Nanobody edits against a DUF6445 family protein

This site asked a binder to handle several kinds of chemistry at once. On the target, a DUF6445 family protein from Xanthomonadaceae, leucines and a tryptophan lay among histidines, acidic side chains and loop backbone, so a binder had to cover nonpolar surface without stranding polar groups. All structures and outcomes described here are unverified predictions from a structural model.

Target sequence: MQPLQSHGKFRLTLANDVGRARVHTDHSHWSGILYLSAPEHCQGGTEFFRHRRTNTDRLALNPAELAALGYADGAAMHRDIIERDSNDESAWEPTMTIPMRFNRLVLLRPWFWHTAGPAFGDCAENGRLVYLMFFEQAG

Starting nanobody sequence: EVKLVESGGGLVQPGGSLRLSCAASGSIALLLAIGWYRQTPGKQRDLVADILYDGTLRYGDSVKGRFTISRDNTKNTVYLQMNSLKPEDTAVYYCYGKSVRGTDYWGQGTQVTVSS

The two are predicted to dock like this:
Amino acid sequence: MQPLQSHGKFRLTLANDVGRARVHTDHSHWSGILYLSAPEHCQGGTEFFRHRRTNTDRLALNPAELAALGYADGAAMHRDIIERDSNDESAWEPTMTIPMRFNRLVLLRPWFWHTAGPAFGDCAENGRLVYLMFFEQAG
Amino acid sequence: EVKLVESGGGLVQPGGSLRLSCAASGSIALLLAIGWYRQTPGKQRDLVADILYDGTLRYGDSVKGRFTISRDNTKNTVYLQMNSLKPEDTAVYYCYGKSVRGTDYWGQGTQVTVSS
């Protein structure tokens, strides 16, 4: 689980950056992704998945869902799904892709299994540039 | 729905110790984080310490080495042991939880006053 994030930030990723795209969730109430790569460089997009082994498309959102899946709590679910499988492409079935387009805002519920999609480019001008936003809700 | 109830605040002299408790109830299995923030008048709430659902502990820079957060899962209670207290630690301390839905839950707050 990532720490609490500020309201928004720019992110540039390049094809050769260390690390791998990982299926994940965010800790927000809504997550926003504003695509800012130049139109001629846009590729990929935000992709959503079904976790094959558990047949889930998101985190459990209530105790009944946790119980039905056989998890005592969210930590157990996170260990069994994300910690174990997030980098294993065979564990995930793509279900939807929102293609990258310049100036497109993707607003998503962060508890769905998703990725940022592939990085690209080799410099600031042709790389994957986004503005990420995270919105919280008072209880 | 999550309910958080703090206890253990009070007046203490510099160098002293105090232990705060936070009892959590309701849909607590879905909390991604539980812990403590503090607020002084005119300032925003600052992270003191929390426990993420994977067990990771986080501490604010000003309290590292002096404060210890812990959890008793059988009582659904989170504790903040505060040692070597300083006047700068004077604040209202709030128990805080964040759910998988991105909802922030706050307790009512408990006053800690460090004064000679």

Residues are numbered sequentially along each chain, not by an antibody scheme. Every edit was made in the nanobody and compared with the working design, the best one up to that step.

The model suggested that Tyr53His, in CDR2, loosened binding. Neither the starting design nor this variant could be placed reliably on the target, so no contact explained the difference. Tyr53 stayed.

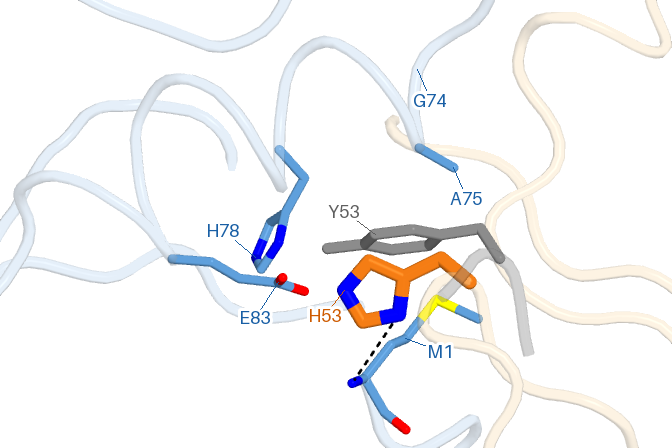
Tyr53His near target Gly74, Ala75 and His78, with the old side chain gray, the new one orange and target residues blue. Throughout, dashed lines are the polar contacts of just the one model drawn; the description keeps to bonds found in a majority of the models.

Leu52Pro, also in CDR2, was predicted to enhance affinity and was kept. The nanobody now had a credible pose, although Pro52 made no lasting contact with the target. Proline restricts the backbone, so the benefit may have come through loop shape.

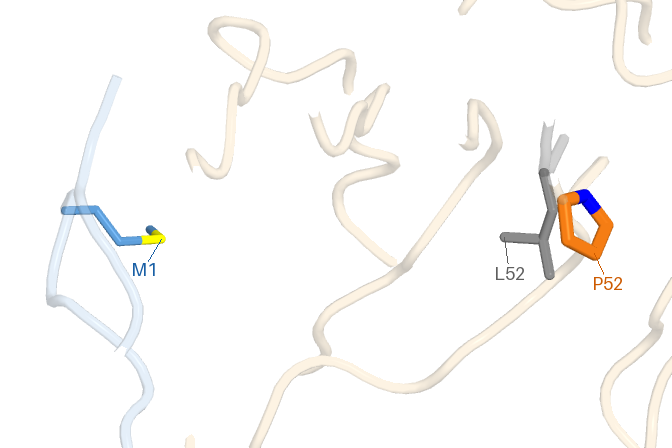
Leu52Pro, with target Met1.

With Leu30Arg in CDR1 and Asp104Glu in CDR3, the nanobody was expected to be a far inferior binder. Leu30 had rested against target Leu61 and Asn62, while Asp104 had formed backbone hydrogen bonds with target Gln137 and Gly139, its charge close to the like charge of Glu136. The variant had no dependable pose. Arginine brought charge to a nonpolar contact and glutamate preserved the likely repulsion, but their effects could not be separated. Both were dropped.

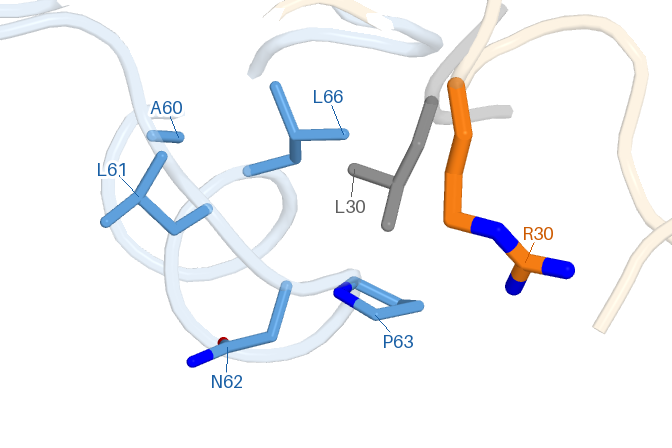
Leu30Arg laid onto the earlier design's pose, near target Leu61, Asn62 and Leu66.

Modeling indicated that Arg101Leu, in CDR3, greatly loosened binding. Arg101 had hydrogen-bonded through its backbone to target His29, and its side chain had both lain against target Leu61 and bonded to that residue's backbone. With leucine the pose became uncertain, probably because it lacks arginine's reach and hydrogen-bonding tip. Arg101 was retained.

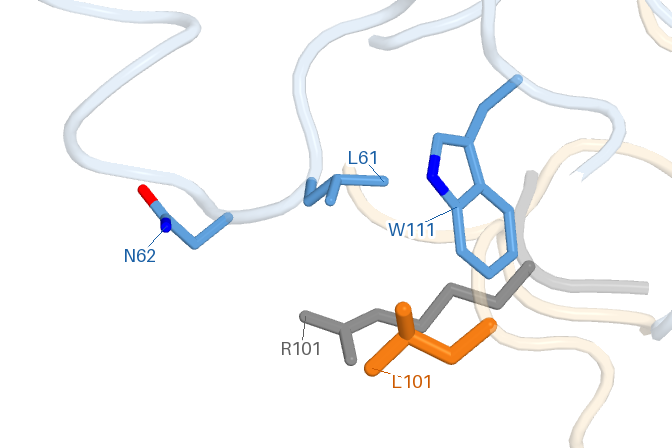
Arg101Leu, with target Leu61, Asn62 and Trp111.

Ser99Asp, in CDR3, was classed as affinity-enhancing by the model and joined the working design. Neither serine nor aspartate touched the target consistently, but nearby Arg101 gained a contact with target Trp111. The effect was presumably indirect, perhaps a change in how the loop sat.

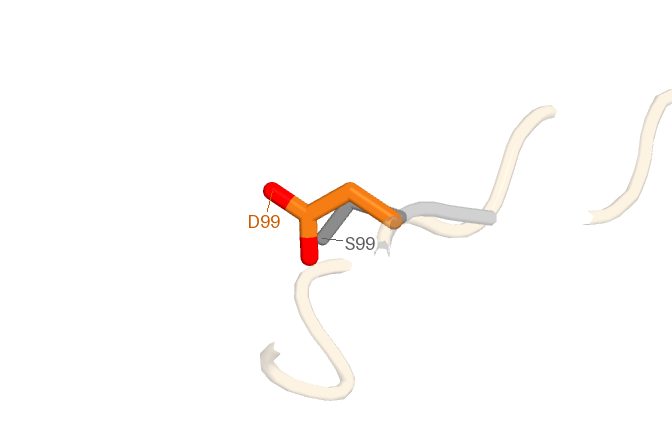
Ser99Asp, with no target residue close enough to be drawn.

Reverting CDR2 with Pro52Leu gave a predicted inferior binder. Neither residue held a contact with the target, so the interface offered no explanation, but proline's advantage over leucine had survived the addition of Asp99. Pro52 remained.

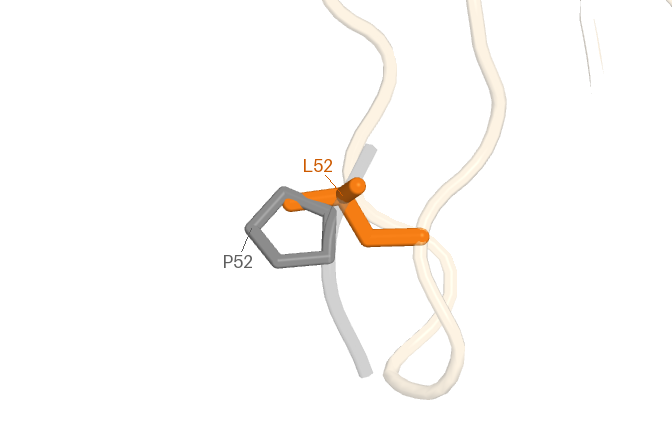
Pro52Leu, with no target residue near enough to be shown.

The modeled complex suggested that Leu30His loosened binding. Leucine had nestled against target Leu61, Asn62 and Leu66, whereas histidine met Asn62 and Pro63 and left both leucines. A flat, polar ring seemed a poorer match for that patch. A new backbone hydrogen bond from Tyr53 to target Ala75 and a contact between Val100 and target Trp111 did not compensate, and the edit was discarded.

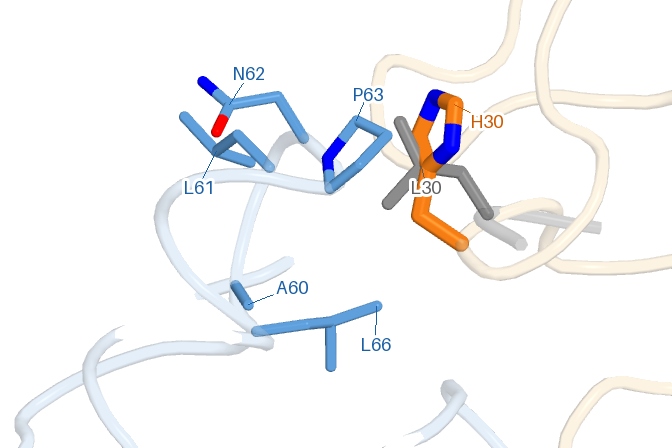
Leu30His, with target Leu61, Asn62, Pro63 and Leu66.

Leu32Gln in CDR1 and Asp104Met in CDR3 were together computed to enhance affinity, and both were carried forward. Leu32 had touched target Gly74, while Gln32 lay against target His27. Met104 kept the backbone hydrogen bonds to target Gln137 and Gly139 and packed against Glu136, where aspartate had placed a like charge. Relief of that repulsion was a plausible contribution, but neither edit was tested alone.

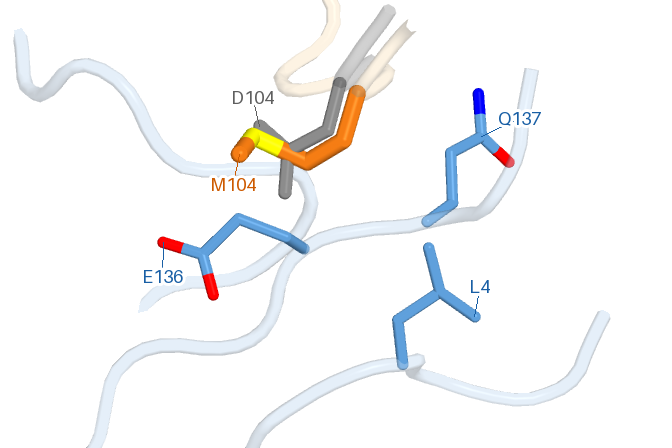
Asp104Met, with target Leu4, Glu136 and Gln137.

With Tyr53His installed in this newer background, the nanobody was predicted to be a roughly equivalent binder. Either ring rested on target Ala75, which suggested that this contact did not require tyrosine. The working design kept Tyr53.

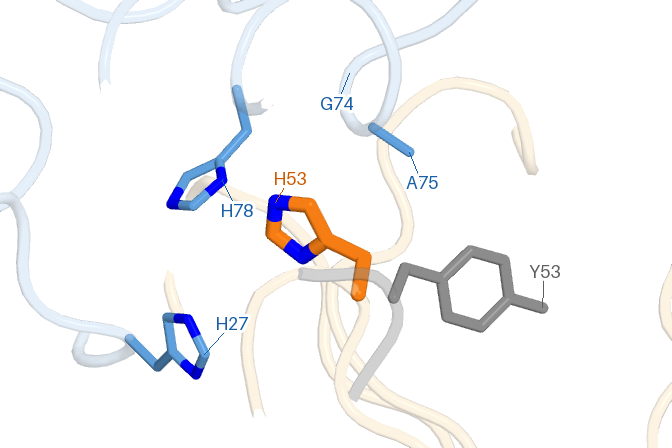
Tyr53His, with target His27, Gly74, Ala75 and His78.

According to the model, Leu30Tyr with Arg101Asn loosened binding severely. Leu30 had covered target Leu61, Asn62 and Leu66, and Arg101 had engaged target His29, Leu61 and Trp111. No reliable pose remained. Tyrosine may have been too bulky and asparagine too short, but either edit could have caused the loss, and neither was kept.

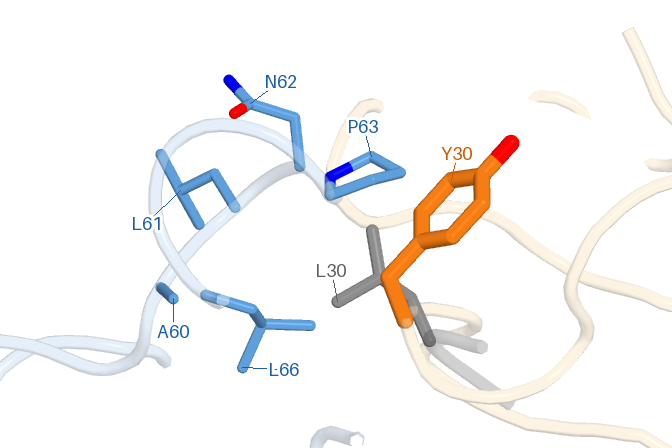
Leu30Tyr, with target Leu61, Asn62, Pro63 and Leu66.

Thr103His, in CDR3, was predicted to reduce affinity. Threonine and histidine each packed against target Gln137 and hydrogen-bonded to it, so the contacts did not account for the decline. Thr103 stayed.

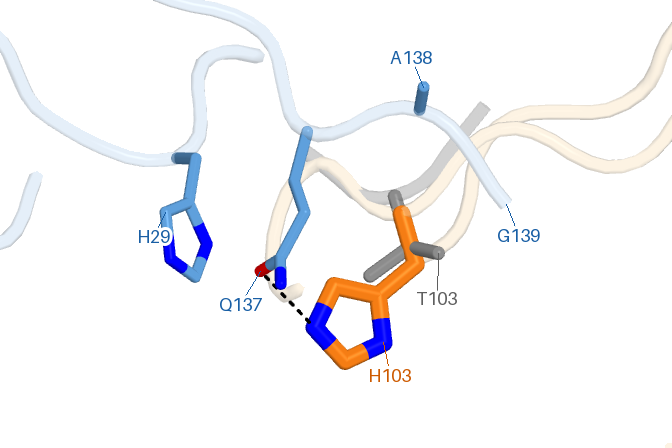
Thr103His, with target His29, Gln137, Ala138 and Gly139.

Carrying Val100Phe and Arg101Leu in CDR3, the nanobody was expected to be a much poorer binder. Val100 had sat on target Leu59 and Leu61, beside the contacts of Arg101, and the variant could no longer be positioned with confidence. Since Arg101Leu had already been very damaging alone, this step said little about phenylalanine. Both were set aside.

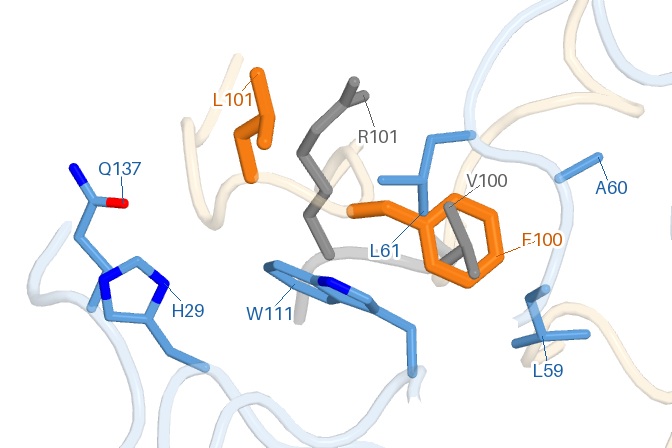
Val100Phe and Arg101Leu, with target His29, Leu59, Leu61 and Trp111.

The model suggested that Arg101Phe with Met104Asp greatly loosened binding, and both were rejected. The pose again became unreliable. Phenylalanine could not reproduce arginine's side-chain hydrogen bond to the backbone of target Leu61, and aspartate replaced methionine's packing on target Glu136 with a negative charge. Both were plausible costs, in unknown proportions.

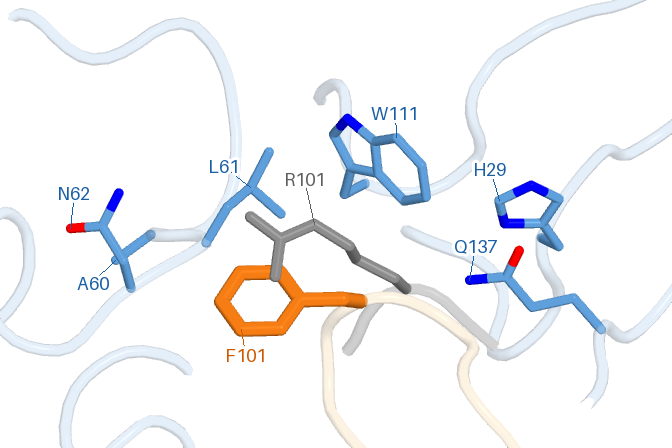
Arg101Phe laid onto the earlier design's pose, near target His29, Leu61 and Trp111.

Val100Leu was classed as strongly affinity-reducing in the prediction. Valine had touched target Leu59 and Leu61, whereas leucine touched Leu61 and Asn62. Leu30 lost those same two partners and moved to target Pro63 and Asp73, and the nanobody's Ala29 lost its backbone hydrogen bond to target Gly74, which Tyr53 now touched. One extra carbon had apparently been enough to push CDR1 out of place. Val100 was retained.

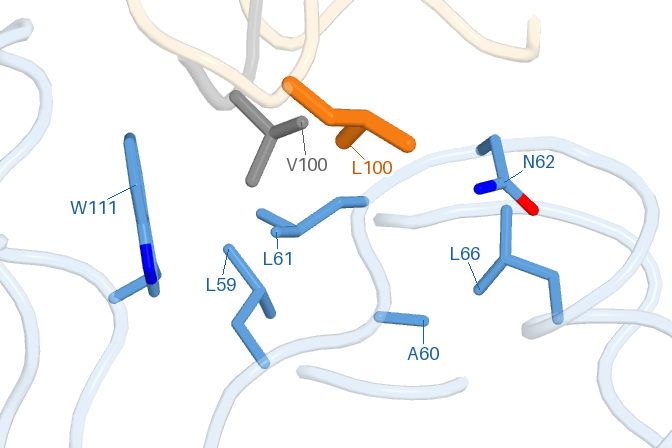
Val100Leu, with target Leu59, Leu61, Asn62 and Leu66.

With Pro52Trp, the nanobody was predicted to be a superior binder, and the edit was adopted. Tryptophan reached target His27, which proline had not. Gln32 gained a hydrogen bond to the same histidine, and Tyr53 gained contacts with it and with target Gly74. The broad indole ring probably supplied packing that neither proline nor leucine had offered, outweighing any benefit of proline's rigidity.

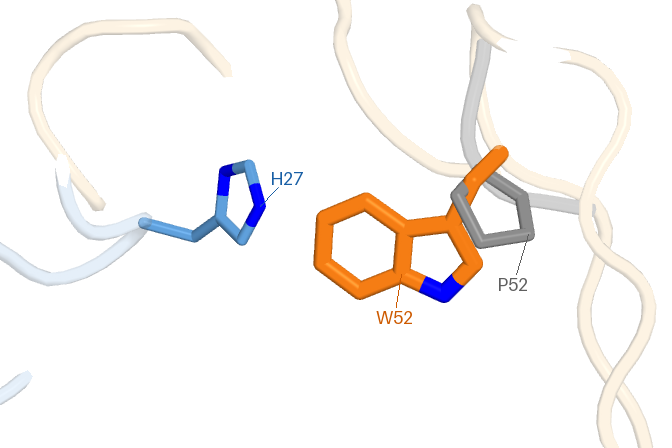
Pro52Trp, with target His27.

The modeled complex indicated that Leu30Ser loosened binding sharply. Serine held none of leucine's contacts with target Leu61, Asn62 and Leu66, being presumably too small and polar. The nanobody's Ala29 also lost its packing on target Asp73, and Lys98 its packing on target Glu136. New hydrogen bonds from Tyr53 to target His78 and from Lys98 to the backbone of target His27 did not make up for this, so Leu30 stayed.

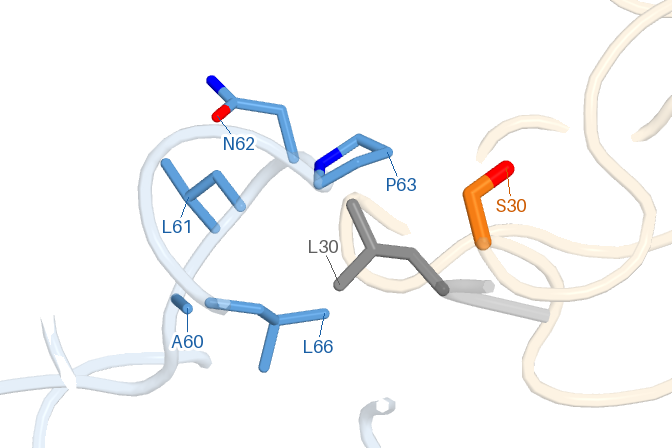
Leu30Ser, with target Leu61, Asn62, Pro63 and Leu66.

The best design overall carried Leu32Gln, Leu52Trp, Ser99Asp and Asp104Met. It was predicted to bind far better than the start, with a confidently modeled interface.

Final nanobody sequence: EVKLVESGGGLVQPGGSLRLSCAASGSIALLQAIGWYRQTPGKQRDLVADIWYDGTLRYGDSVKGRFTISRDNTKNTVYLQMNSLKPEDTAVYYCYGKDVRGTMYWGQGTQVTVSS

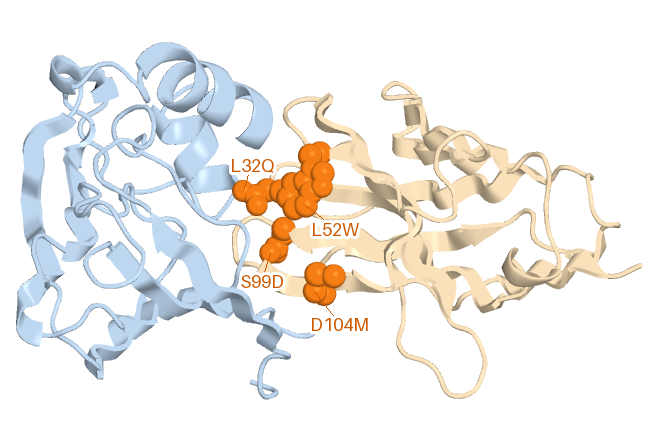
The whole final complex, with the target pale blue, the nanobody pale orange and the side chains that differ from the start as orange spheres.

The predictions favored close-fitting cover for the target patch around Leu59, Leu61, Leu66 and Trp111, provided by the nanobody's Leu30, Val100 and Arg101. Position 30 suited a branched aliphatic side chain, position 100 a compact one, and position 101 arginine's combination of length and hydrogen bonding. Target His27 was best surrounded by aromatic Trp52 and Tyr53 and polar Gln32. Along target Glu136 to Gly139, the favored design used a salt bridge from Lys98, a hydrogen bond from Thr103, and backbone bonds from Gly102 and the uncharged Met104. Asp99 helped without touching the target.

The predictions argued against polar or small residues at nanobody position 30, extra bulk at 100, replacing Arg101, histidine at 103 and leucine at 52. They also leaned against an acid at 104 beside target Glu136, although that evidence came only from paired edits.